The binder covers a patch of helix, strand and loop on an Rrf2 family transcriptional regulator from a Chloroflexota bacterium, where small and hydrophobic residues lie among longer polar ones. Every structure and binding outcome here is a computer prediction, not a measurement.

Target: MLSRRADYGVRAMLDVALQSPTNRLVVAEIAERQSIPAHFLAKIVPRLARAGLLQTSLGASGGVTLAVPADQITLLQIIEAIDGPLTLNLCSIDPIQCHQSKDCVLLDVWCNAQTKLNETLAQTRLVDLVAHQRRVASENKS

Starting nanobody: QVQLQESGGGLVQAGGSLRLSCAASGNTSNINVLGWYRQAPGKEREFVAAIPRAGIAFYADSVKGRFTISRDNAKNTVYLQMNSLKPEDTAVYYCASNGPGYWGQGTQVTVSS

Numbering is sequential along each chain, with no antibody scheme. In the binder's CDR1, Asn30 and Asn32 form hydrogen bonds and Val33 packs against the target. Phe58 in CDR2 and Asn98 in CDR3 also touch it. From the framework, Phe47 lies on the target's Val68, Pro69 and Gln72, while Asp61 forms a salt bridge with the target's Arg125, close to the binder's like-charged Lys64. Each mutant is built on the best design so far, which I call the template.

The Asn32Arg mutant seemingly has far lower predicted affinity than the starting template. Asn32 hydrogen-bonds to the backbone of the target's Ala49, whereas with arginine no reliable pose emerges. The long, charged side chain probably cannot reproduce that close polar contact.

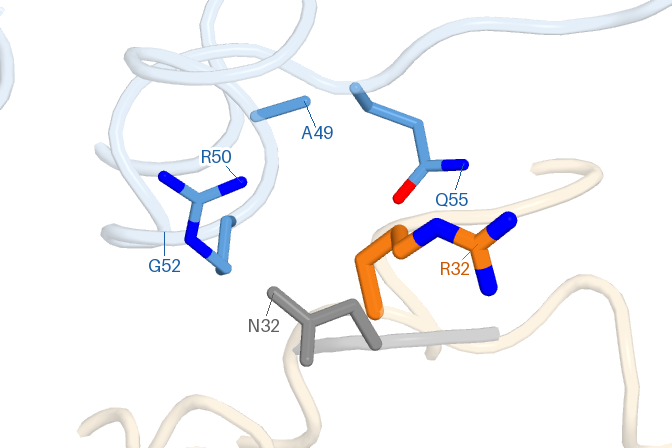
Asn32Arg overlaid on the template's pose near target Ala49, Arg50 and Gln55, with the old side chain gray, the new one orange and target residues blue. Throughout, dashed lines are the polar contacts of just the one model drawn; only those that persist from model to model count as bonds in the text.

If Pro100Asn is made in CDR3, predicted binding goes up sharply. Proline only grazes the target's Arg24, but asparagine packs against the target's Gln55 and hydrogen-bonds to it. Elsewhere, the binder's Asn30, Tyr37 and Gly99 gain contacts with the target's Leu58, Pro69 and Thr65, respectively. An amide partner and a freer backbone plausibly let the loop settle. This mutant becomes the template.

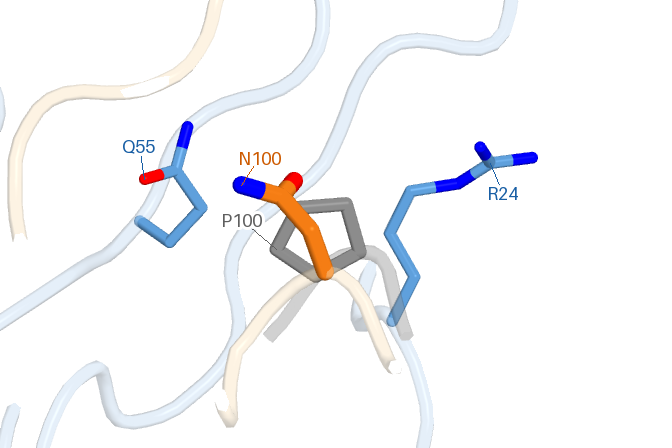
Pro100Asn with target Arg24 and Gln55.

Judged against that template, the Ala57Leu mutant's modelled hold is looser. Neither side chain at this CDR2 position touches the target consistently, though the binder's Tyr37 loses its packing on the target's Pro69. Any effect is presumably indirect.

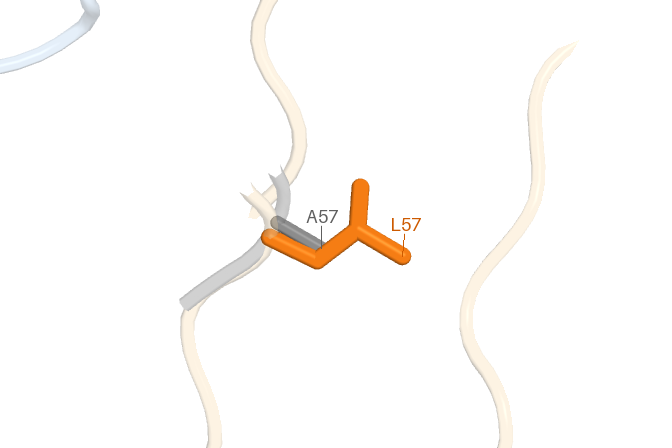
Ala57Leu, with no target residue near enough to draw.

Val33Arg is predicted to bind far more loosely than the template. Valine rests on the target's Gly52 and Ala67, and the mutant has no convincing docked position. Such small, nonpolar residues suit a compact partner, and likely offer arginine neither room nor a countercharge.

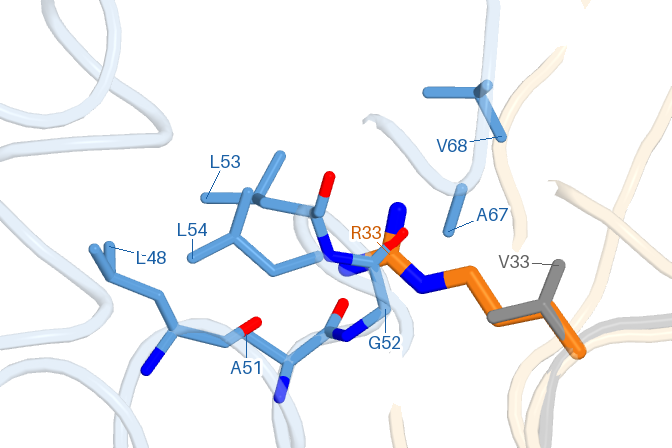
Val33Arg overlaid on the template's pose, with target Gly52, Leu53 and Ala67.

For the Gly99Gln mutant, computed affinity falls steeply. Glycine bonds through its backbone to the target's Thr65. Glutamine also bonds to Thr65, reaches the backbone of the target's Leu66, and packs on that residue, Gln55 and Ala67. However, the binder's Asn30 loses the target's Gln55 and Leu58, and Val33 loses Ala67. The new side chain seems to win its contacts at CDR1's expense.

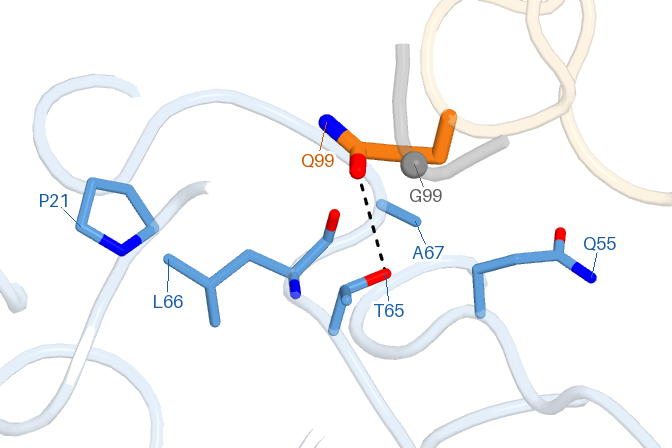
Gly99Gln with target Gln55, Thr65, Leu66 and Ala67.

Phe58Met appears to lower the predicted affinity. The ring covers the target's Gly52, Leu53, Val68 and Gln77, of which methionine keeps only Gly52 and Val68. The binder's Asn30 also leaves the target's Leu58, and Lys64 moves away from the target's Arg125, easing a repulsion to no net benefit. A flexible chain probably covers this patch less well than a broad ring.

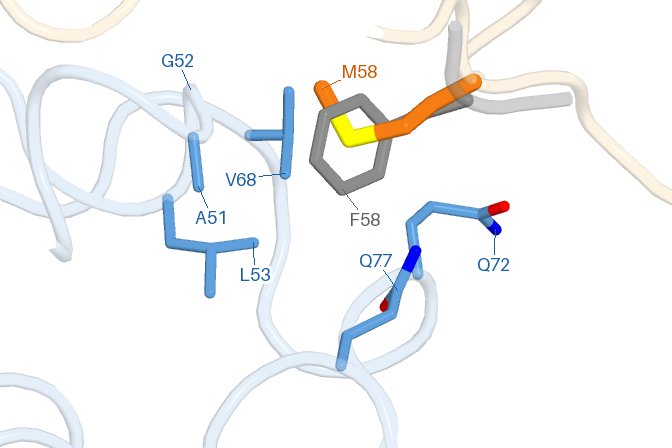
Phe58Met with target Gly52, Leu53, Val68 and Gln77.

With Asn98Trp, binding is expected to drop a long way. In the template, Asn98 only brushes the target's Ala67, yet tryptophan leaves the complex without a dependable pose. Bulk is one possible cause, though so light a contact explains little.

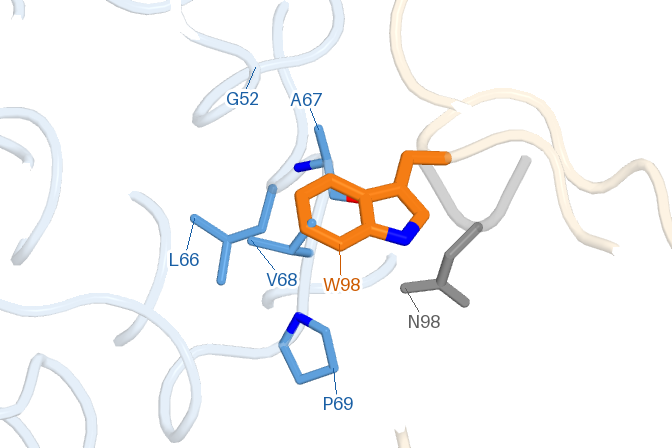
Asn98Trp overlaid on the template's pose, with target Leu66, Ala67 and Val68.

Against the same template, Asn98Asp has a much looser predicted hold. It too gives no trustworthy pose, although aspartate is almost the same shape as asparagine, so size cannot be the whole story. This spot beside the target's Ala67 may need a side chain that is both small and neutral.

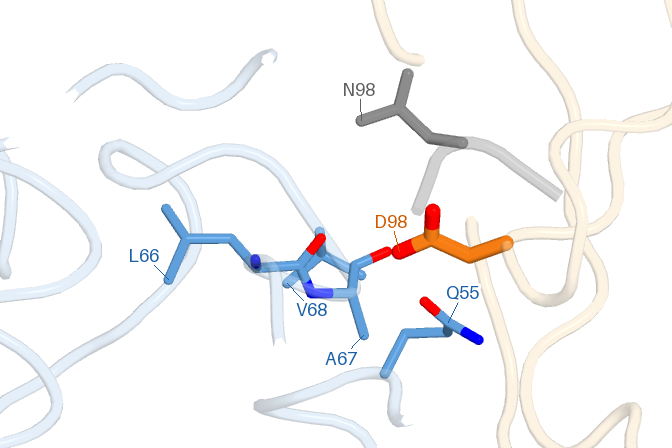
Asn98Asp with target Gln55, Leu66, Ala67 and Val68.

Pro52Ala, in CDR2, is predicted to bind more tightly than the template. Proline packs on the target's Ala51, while alanine just skims the target's Arg50 and Gly52, and the binder's Ile56 takes over the Ala51 contact. The smaller residue may allow the loop to seat itself better. This change joins Pro100Asn in the template.

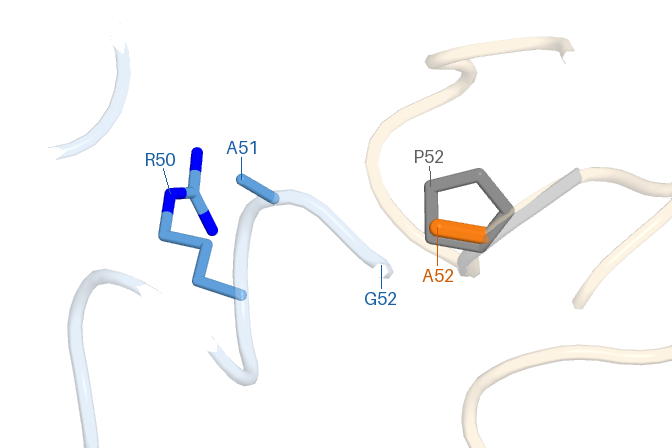
Pro52Ala with target Arg50, Ala51 and Gly52.

For Ile56Asp, modelled affinity falls relative to this new template. Both side chains pack on the target's Ala51, so the difference is probably chemical: a methyl group suits a hydrocarbon neighbour and cannot repay a carboxylate for the water it sheds.

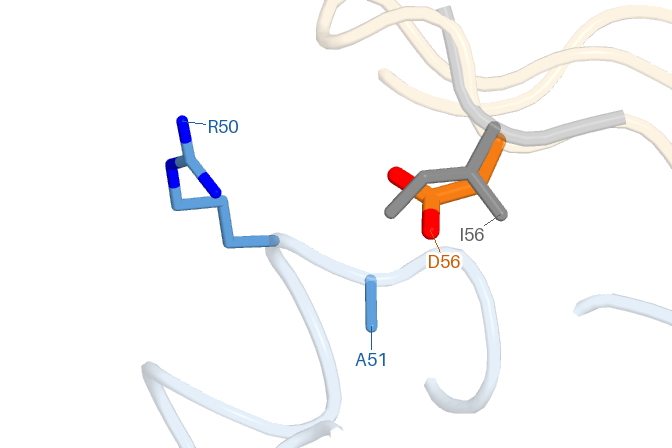
Ile56Asp with target Arg50 and Ala51.

The Gly99Asn mutant's computed affinity looks lower than the template's. Glycine's backbone now bonds to the target's Arg24 as well as Thr65, and asparagine trades both for a faint touch on the target's Leu66. Taken with the glutamine mutant, this suggests that CDR3 fits best with no side chain here.

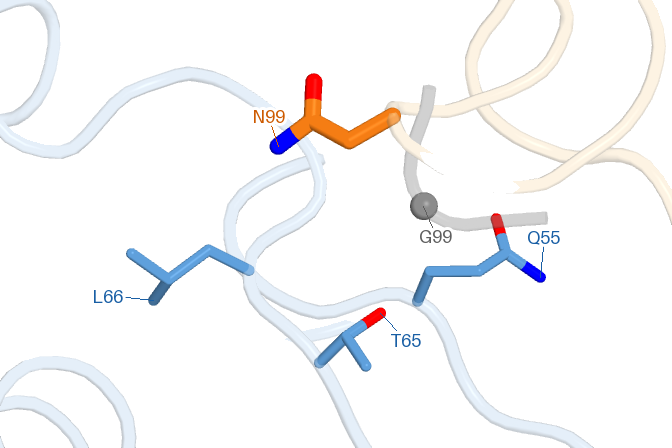
Gly99Asn with target Gln55, Thr65 and Leu66.

If Asn32Ile is introduced, predicted binding goes down. Isoleucine packs on the target's Ala49 and Gln55 and bonds to Gln55 through its backbone, while the binder's Ala54 gains contact with the target's Arg50. What goes missing is the side-chain hydrogen bond to Ala49. As with arginine, the inference is that a short amide suits this exposed backbone better.

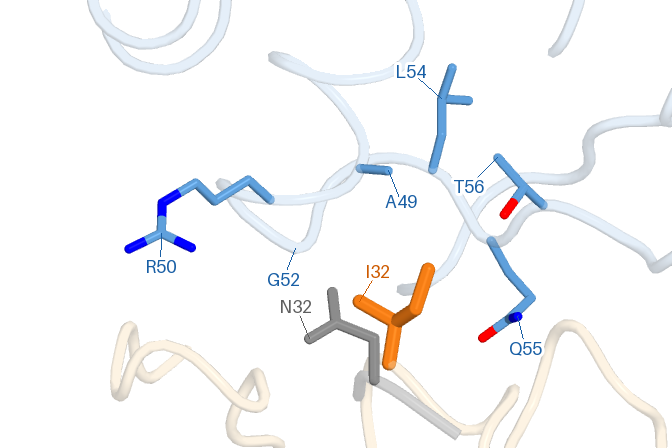
Asn32Ile with target Ala49, Arg50 and Gln55.

Set beside the template, Phe58Asp has a far weaker modelled grip. The ring's packing on the target's Gly52, Leu53 and Val68 gives way to no credible pose at all. Methionine at least keeps this largely nonpolar patch partly covered, whereas aspartate would bring both a gap and a charge.

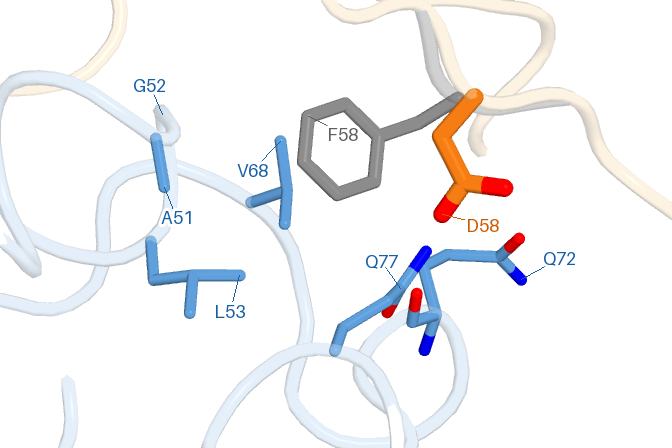
Phe58Asp overlaid on the template's pose, with target Gly52, Leu53 and Val68.

Ala52Asn is expected to be much looser than the template. Where alanine lightly touches the target's Arg50 and Gly52, asparagine hydrogen-bonds to the Arg50 backbone, but the binder's Gly99 loses its bond to the target's Thr65. Since alanine outperforms both proline and asparagine, extra bulk here may shift the whole binder.

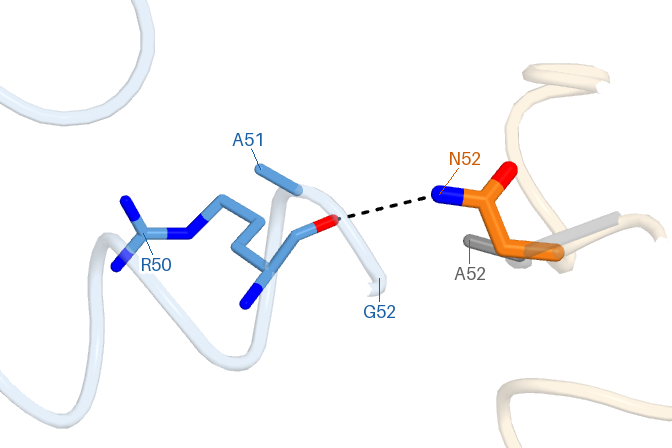
Ala52Asn with target Arg50, Ala51 and Gly52.

For Ile56Pro, predicted affinity stays about level, and the template is retained. Proline packs on the target's Ala51 as isoleucine does, and the binder's Ala54 picks up the target's Arg50. Given the aspartate result, nonpolar character seems to matter more than exact shape.

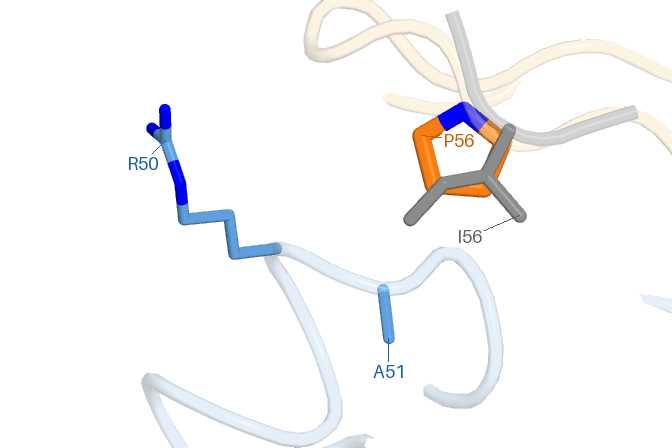
Ile56Pro with target Arg50 and Ala51.

The Asn30His mutant's computed affinity is seemingly about the same as the template's, so the change is left out. The hydrogen bond to the target's Gln55 comes from the binder's backbone and survives the swap. Histidine adds packing on the target's Leu58, with no evident benefit.

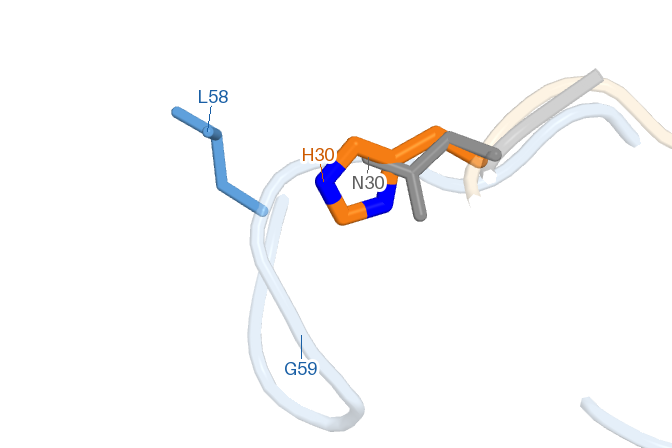
Asn30His with target Leu58 and Gly59.

The best design overall is Pro52Ala+Pro100Asn. It is predicted to bind far better than the starting nanobody, with moderate confidence in the modelled interface. In that model Asn100 still packs on the target's Gln55, though its hydrogen bond is no longer seen.

Final nanobody: QVQLQESGGGLVQAGGSLRLSCAASGNTSNINVLGWYRQAPGKEREFVAAIARAGIAFYADSVKGRFTISRDNAKNTVYLQMNSLKPEDTAVYYCASNGNGYWGQGTQVTVSS

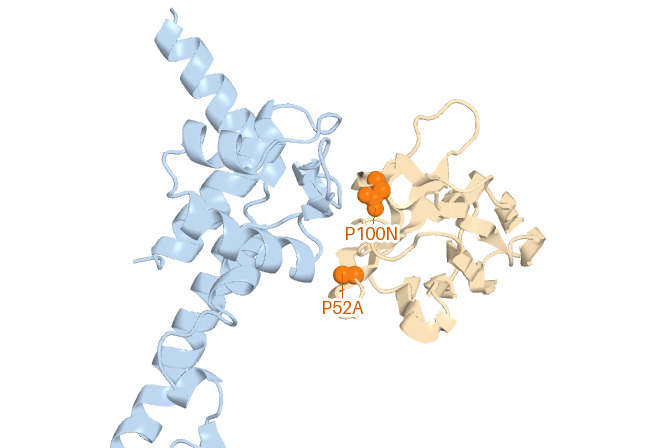
The final complex, with the target pale blue, the binder pale orange and the changed side chains, Ala52 and Asn100, as orange spheres.

For this target, the predictions favor a nonpolar core: an aromatic ring at binder position 58 over the target's Gly52, Leu53 and Val68, compact valine at 33, and isoleucine or proline at 56 against the target's Ala51. The framework's Phe47 packing and Asp61 salt bridge are present in both starting and final designs, though neither is tested.

Around that core, they favor small residues in the binder: asparagine at 32 for the target's Ala49 backbone, at 98 beside Ala67 and at 100 against Gln55, with alanine at 52 and 57 and glycine at 99. Position 30 bonds through its backbone and accepts histidine. They count against charge at 32, 33, 56, 58 and 98, and against added bulk at 52, 57, 98 and 99, even where a larger side chain makes new contacts of its own.